A nanobody against an Actinomadura anti-anti-sigma factor

The target was the anti-anti-sigma factor from Actinomadura, possibly a single domain of it: MTTGPVLEEQLGQAAELARAAVLVDLAAVEFLDAGGLRVLVRWHLALTRQGVPLVLCGATGRATRAMQITGLDQVLYVRPDIEQAMHWLDHG

The starting nanobody, numbered sequentially along the chain like the target, was: QVQLQESGGGLVQAGGSLRLSCAASGSDVSLFKMTWYRQAPGKQREWVATMLPGGRTRYASSVEGRFTLSRDNAKNTVYLQMNSLKPEDTAVYYCNLERSFTSYWGQGTQVTVSS

Computed backbone of the complex, before any changes:
């Protein structure tokens, strides 16, 4: 099973429940393939249209490199951990 | 490449109003965190106001109720409406577009509030 379909299901469930922001903790995600990256971009765009920010945190070194190589870091927000993601949502 | 151009600064009497503009090229302002900072002489740069992706806004306590962020997507421009200006608001105001690992800054626009 690739990461794309799993992320799609989890993001769909979170989006139905979200009212303020969606935080995705990638700490357990060791490998993020092209399908998973496309899902993240799609949901960033969709949630942004709804006024709901999406922020990622806890990415492994491998997942971070994958986002940098594909340019995902120019589309989505990645913070080192949950505390910094919450801070990012609150001010500058 | 991403470029930001601030405008709308000037000299105004206390109690007056100004509207700052931050026109962007090379990136869609609606998809990214857009922030105004200011820096007075001899002081560190200070956060003023932030528009999160999707349009939600946050303000520093010193400006809340007096300053308002807005956005014009057709012009790819973010505005800072500054009302009830005080001499303490005197500073160079900078617009920032933030991505995860890169920030882009304008050159700044001077706001001077006289009593």

All structures and binding changes here were computed, and none was measured.

The first mutant paired P53G with R56L in CDR2. The binder's Pro53 had rested against target Tyr77 and Trp88, while Arg56 hydrogen-bonded to the target backbone at Arg19, Ala20 and Gly51. The pair presumably made the nanobody a far poorer binder than the starting design, the initial reference. No reliable pose emerged, and either the lost ring or the lost hydrogen bonds could have been responsible.

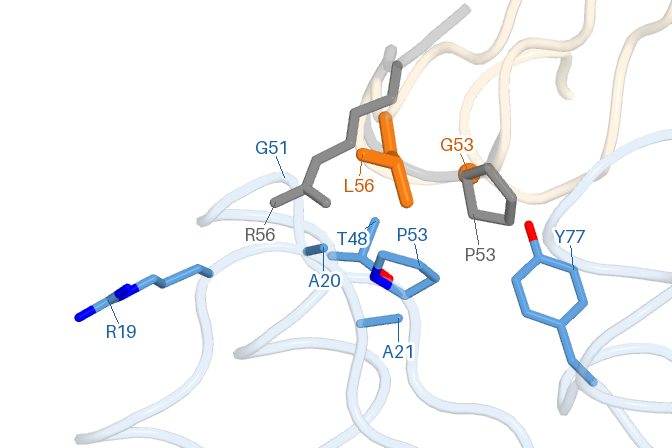
P53G and R56L near target Arg19, Ala20, Gly51 and Tyr77, with old side chains gray, new ones orange and target residues blue. In every panel, a dashed line is a polar contact in that particular model; the text counts only contacts that most of the models share.

R58W replaced a CDR2 arginine that hydrogen-bonded to the backbone of target Leu89 and lay against Asp90. Predicted binding went down sharply. The complex could not be placed with confidence; a rigid indole probably suited this acidic spot less than a flexible cation.

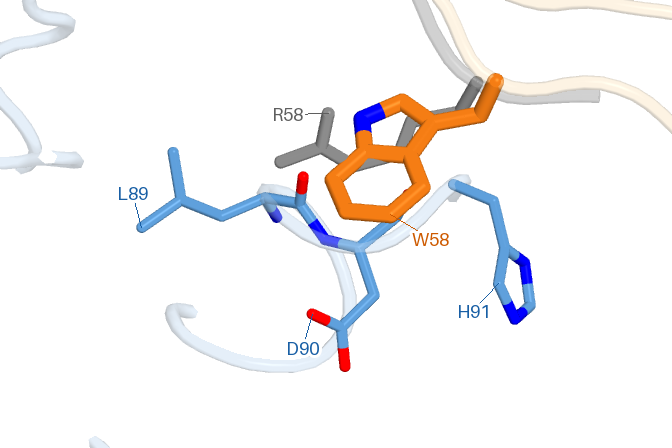
R58W beside target Leu89, Asp90 and His91.

F32Q changed a CDR1 phenylalanine that sat against target Gln74, Val75 and Tyr77. The swap produced tighter predicted binding, and this mutant became the reference. Gln32 hydrogen-bonded to Tyr77 and the Gln74 backbone, suggesting that the site rewarded a polar partner. In CDR3, Phe101 picked up target Thr64, while Ser100 stopped packing against Asp73.

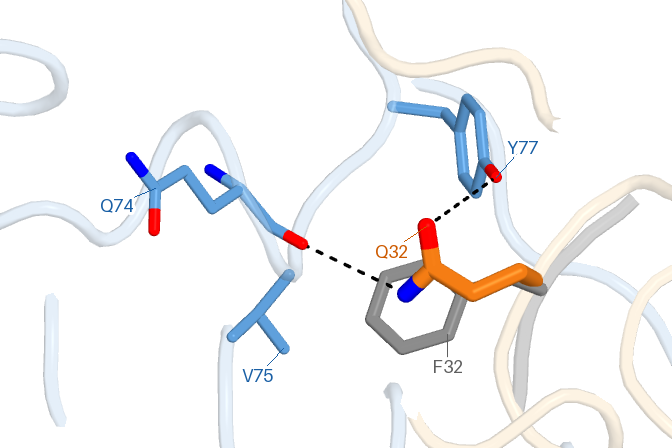
F32Q beside target Gln74, Val75 and Tyr77.

Next came K33F in CDR1. Lys33 had lain along target Tyr77, Trp88 and Gly92, hydrogen-bonding to Tyr77 through its main chain and also to the backbone of Trp88 and His91. The mutant's modelled interaction was far weaker than the reference's, with no dependable pose. Phenylalanine kept a nonpolar surface but lacked the amine that probably anchored lysine to the target backbone.

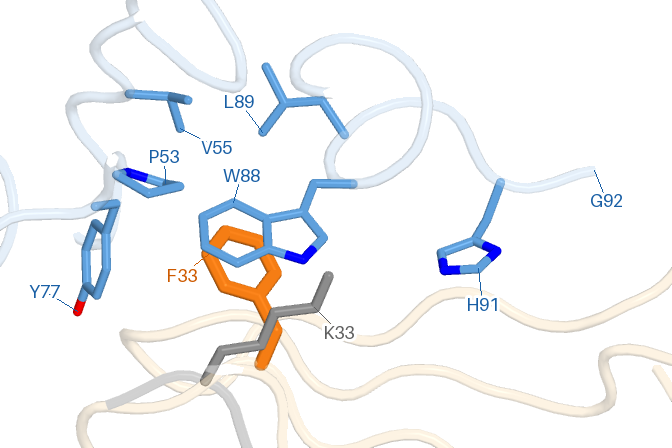
K33F among target Tyr77, Trp88, His91 and Gly92.

R56Y altered only the arginine that reached the backbone of target Arg19, Ala20 and Gly51. Afterwards, predicted affinity was much lower. The binder found no convincing position, perhaps because a stiff ring could not reproduce arginine's reach and multiple hydrogen bonds.

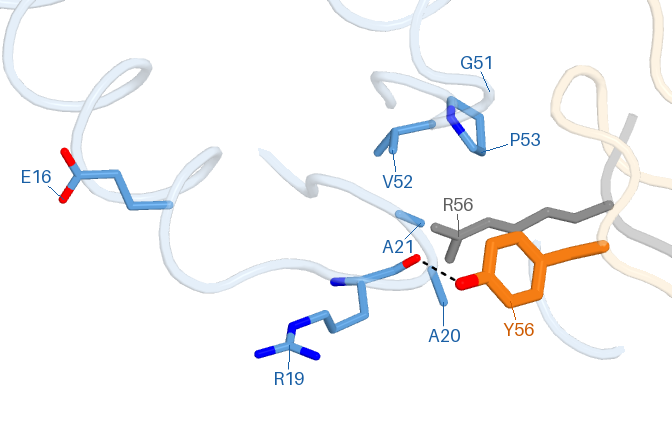
R56Y near target Arg19, Ala20 and Gly51.

R99D reversed the charge of a CDR3 residue lying against target Gln74. Engagement was predicted to be severely impaired. There was no trustworthy pose to inspect, but a short carboxylate would offer less packing and might be repelled by nearby target Asp73.

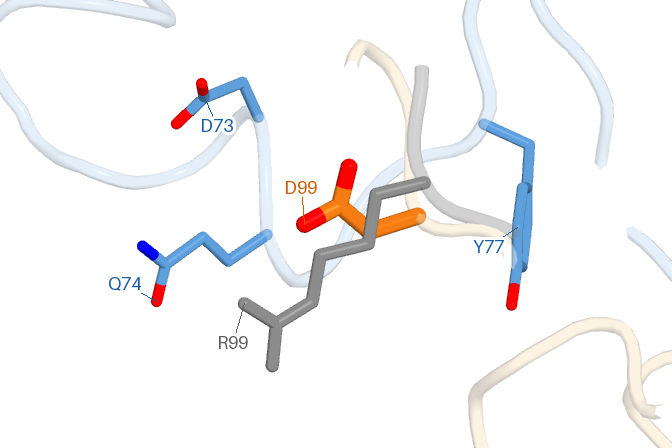
R99D near target Asp73, Gln74 and Tyr77.

G54F added a ring in CDR2, where Gly54 only grazed target Thr48 and Gly51. This presumably left the binder far inferior to the reference, and its placement was uncertain. There may have been little room for a side chain, or the loop may have needed glycine's backbone freedom.

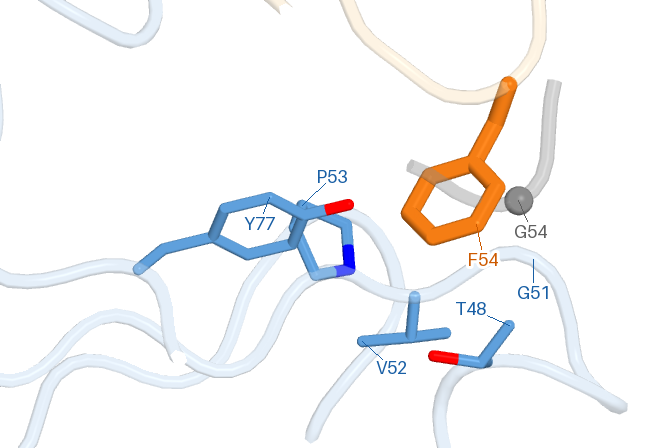
G54F near target Thr48, Gly51 and Pro53.

G54N and R56N then changed that same glycine together with the arginine bonded to the target backbone around Ala20. Computed binding fell steeply, leaving no credible pose. Asparagine could have crowded position 54, fallen short at 56, or both.

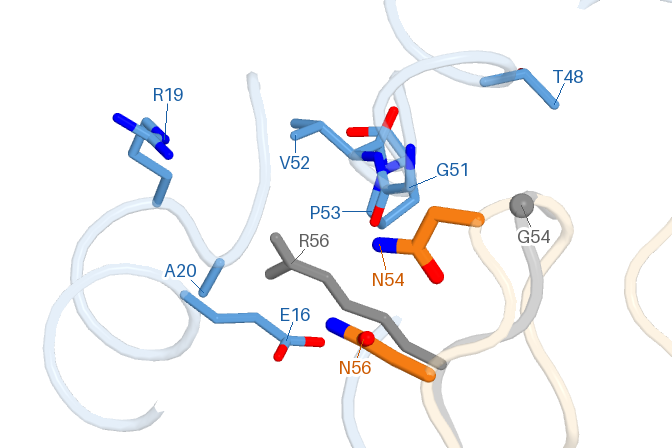
G54N and R56N, laid onto the earlier design's pose, near target Arg19, Ala20, Thr48 and Gly51.

S100N replaced a CDR3 serine that hydrogen-bonded to the backbone of target Leu76 and Val78 and, through its own main chain, to Arg79. The result was much weaker predicted binding. Asn100 merely brushed Asp73 and Val78. New hydrogen bonds formed elsewhere, but the binder's Lys33 lost its hold on target Tyr77, and Leu31 left target Leu45. The longer amide apparently could not substitute for a compact hydroxyl.

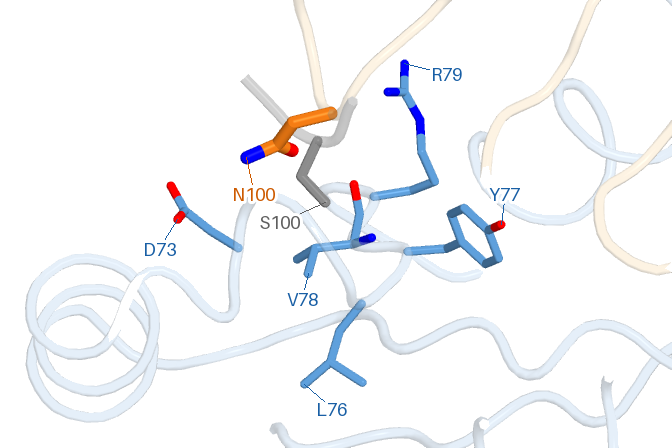
S100N near target Asp73, Leu76, Val78 and Arg79.

S100V put a small branched side chain in place of the same serine, next to target Leu76 and Val78. The computed interaction was far weaker than the reference's, and no pose was well supported. Valine has no side-chain donor, so this too pointed to the hydroxyl.

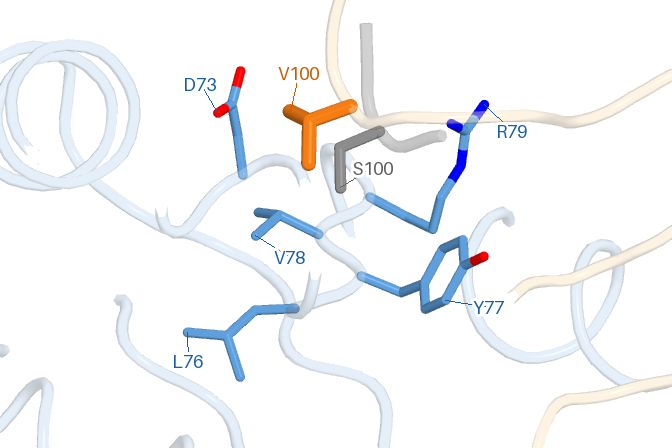
S100V near target Leu76, Tyr77 and Val78.

L31F enlarged the CDR1 leucine that met Leu45 and Thr48 on a target helix. Expected affinity was much lower. Phe31 still touched both, and a few contacts appeared elsewhere, but Gln32 lost its bond to the target's Gln74 backbone and the binder's Leu52 came away from target Pro53 and Trp88. The ring seemed to have been accommodated at its neighbours' expense.

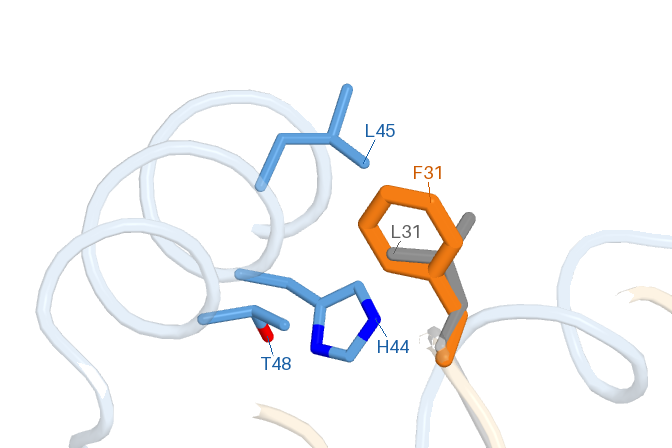
L31F beside target His44, Leu45 and Thr48.

S30G and R56D combined a change at CDR1 Ser30, which just reached target Thr48, with charge reversal at the arginine bonded to target Arg19, Ala20 and Gly51. Modelled engagement was impaired, though less drastically than with the other Arg56 mutants. Gly30 remained marginal, and Asp56 only skimmed Ala20 and Gly51. The missing hydrogen bonds were a plausible cause, although the swaps were not separated and the contacts did not explain the milder loss.

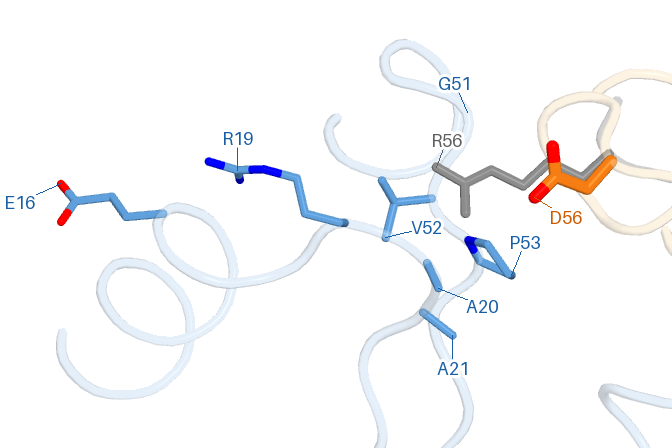
R56D near target Arg19, Ala20 and Gly51.

P53I exchanged the binder proline resting on target Tyr77 and Trp88 for another hydrophobic residue. It presumably made the binder much poorer than the reference, with no secure pose. Hydrophobicity alone was apparently insufficient, and proline's shape or its restraint on the loop may have mattered.

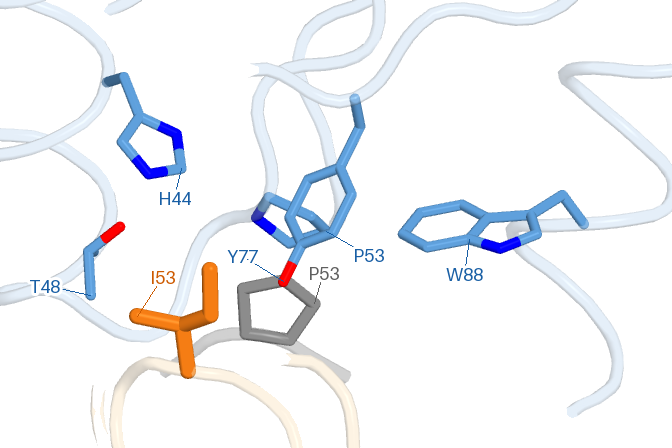
Binder swap P53I near target His44, Tyr77 and Trp88.

R58E placed an acid where arginine had contacted target Leu89 and Asp90. Predicted binding dropped heavily, and the docking was unreliable. Glutamate could not donate to the Leu89 backbone and would likely repel Asp90. Like tryptophan, it also removed the positive charge.

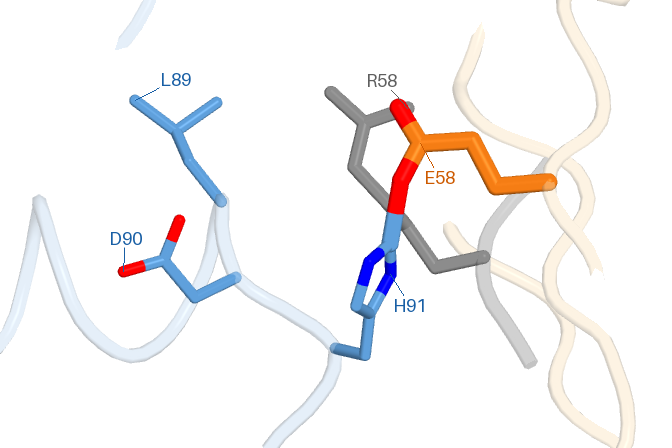
R58E beside target Leu89, Asp90 and His91.

L31I shifted the branch point of the leucine touching target Leu45 and Thr48. It produced tighter predicted binding and joined F32Q in the new reference. Ile31 kept both contacts and added a main-chain hydrogen bond to target His44. The binder's Pro53 also reached His44, Arg56 met target Pro53, and Arg99 bonded to the Gln74 backbone, although Gln32 lost its bond to Tyr77. A compact aliphatic shape probably let the loops settle better than phenylalanine had.

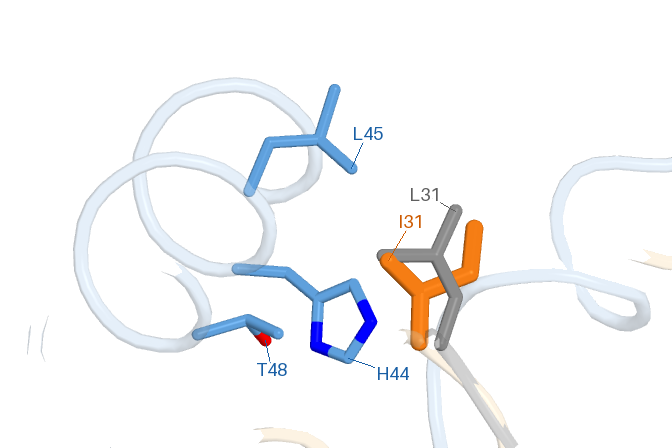
L31I beside target His44, Leu45 and Thr48.

S30D and G54N altered two residues that made only glancing contact, both with target Thr48 and Gly54 also with Gly51. The modelled interaction was far weaker than the reference's and lacked a believable pose. Every mutant replacing Gly54 had fared badly, casting suspicion there, but Asp30 could also have contributed.

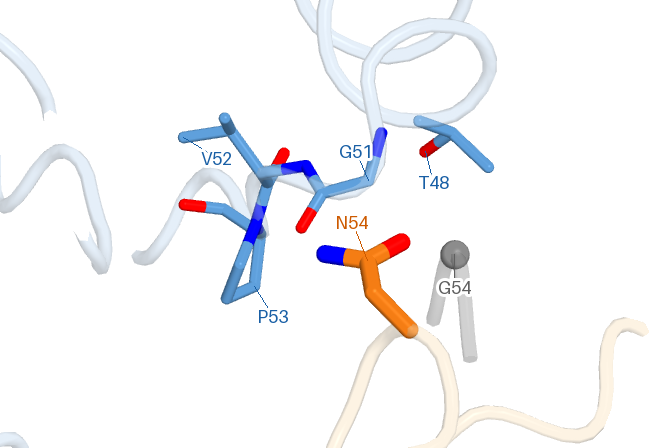
G54N near target Thr48, Gly51 and Pro53.

T35N and S100T changed Thr35, at the end of CDR1 and scarcely touching target Gly92, and the serine bonded to the backbone of target Leu76 and Val78. Predicted affinity was higher, and both swaps entered the reference. Asn35 stayed peripheral. Thr100 kept both hydrogen bonds and packed against Val78, a contact that the binder's Phe101 gave up. Keeping the hydroxyl while adding a methyl was a plausible advantage, but neither swap was tested alone.

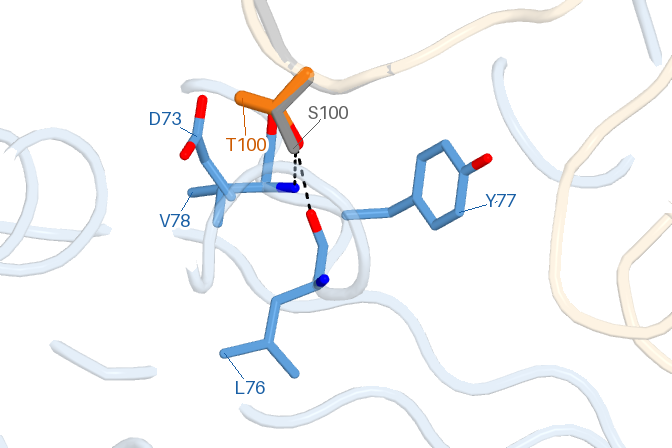
S100T beside target Leu76, Tyr77 and Val78.

K33F was tried again on this reference, where Lys33 still lay against target Tyr77 and Trp88 and bonded to the backbone of Trp88 and His91. Engagement was again predicted to be badly impaired, with no clear pose. The intervening swaps had apparently not made the amine dispensable.

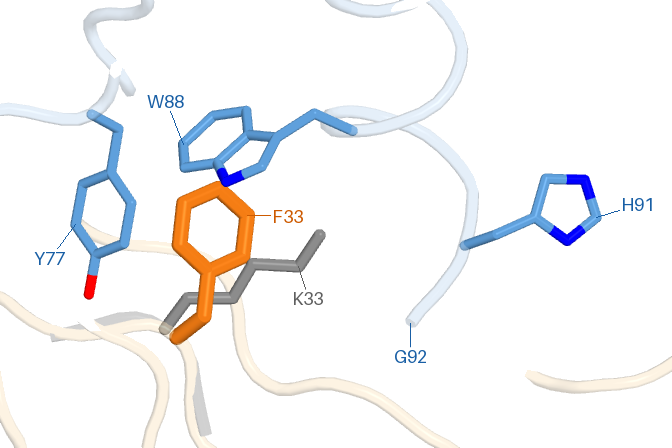
K33F, laid onto the earlier design's pose, near target Tyr77, Trp88 and His91.

I31H and K33N replaced the isoleucine at target His44, Leu45 and Thr48 and the lysine spanning Tyr77, Trp88 and His91. The mutant was presumably far inferior to the reference and could not be docked convincingly. Histidine brought a polar ring to an aliphatic contact, while asparagine lacked lysine's reach and charge; either might have sufficed.

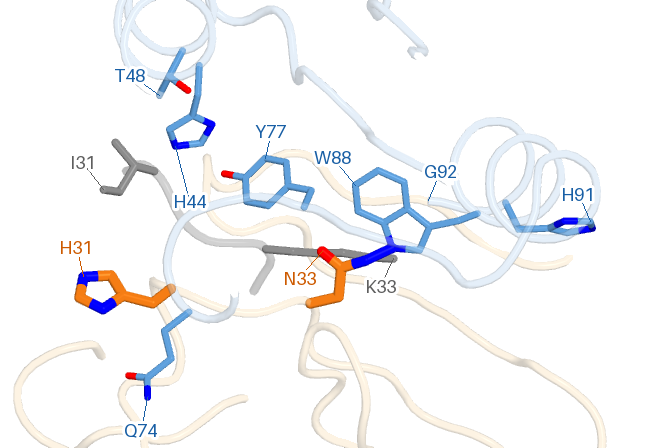
I31H and K33N near target His44, Thr48, Tyr77, Trp88 and His91.

The best design carried L31I, F32Q, T35N and S100T, had a confidently modelled interface, and was predicted to bind far better than the start. Its sequence was: QVQLQESGGGLVQAGGSLRLSCAASGSDVSIQKMNWYRQAPGKQREWVATMLPGGRTRYASSVEGRFTLSRDNAKNTVYLQMNSLKPEDTAVYYCNLERTFTSYWGQGTQVTVSS

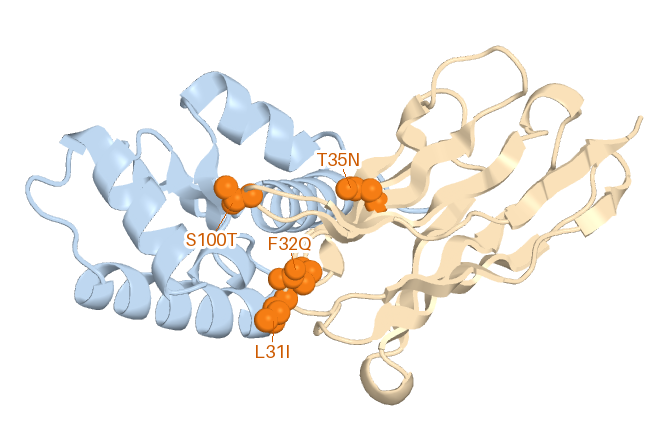
The final complex, with the target pale blue, the binder pale orange and side chains differing from the start as orange spheres.

Overall, the predictions favored a binder that hydrogen-bonded to the target's exposed backbone and packed compactly around Tyr77 and Trp88. In CDR1, that meant isoleucine at 31 against target Leu45 and Thr48, glutamine at 32 bonding to Gln74, and lysine at 33 reaching Trp88 and His91. In CDR2, they favored keeping Pro53 and Gly54, with Arg56 directed at target Ala20 and Arg58 at Leu89 and Asp90, where it ended up forming a salt bridge. In CDR3, they favored arginine at 99 against target Gln74 and a small hydroxyl at 100 for Leu76 and Val78, best as threonine alongside Asn35. The binder's Tyr37, Trp47, Leu52, Glu98 and Phe101 also made contacts but were never varied. The changes to avoid, on these predictions, were aromatic swaps at 31, 33, 54, 56 and 58, acids in place of the interface arginines, and loss of the hydroxyl at 100.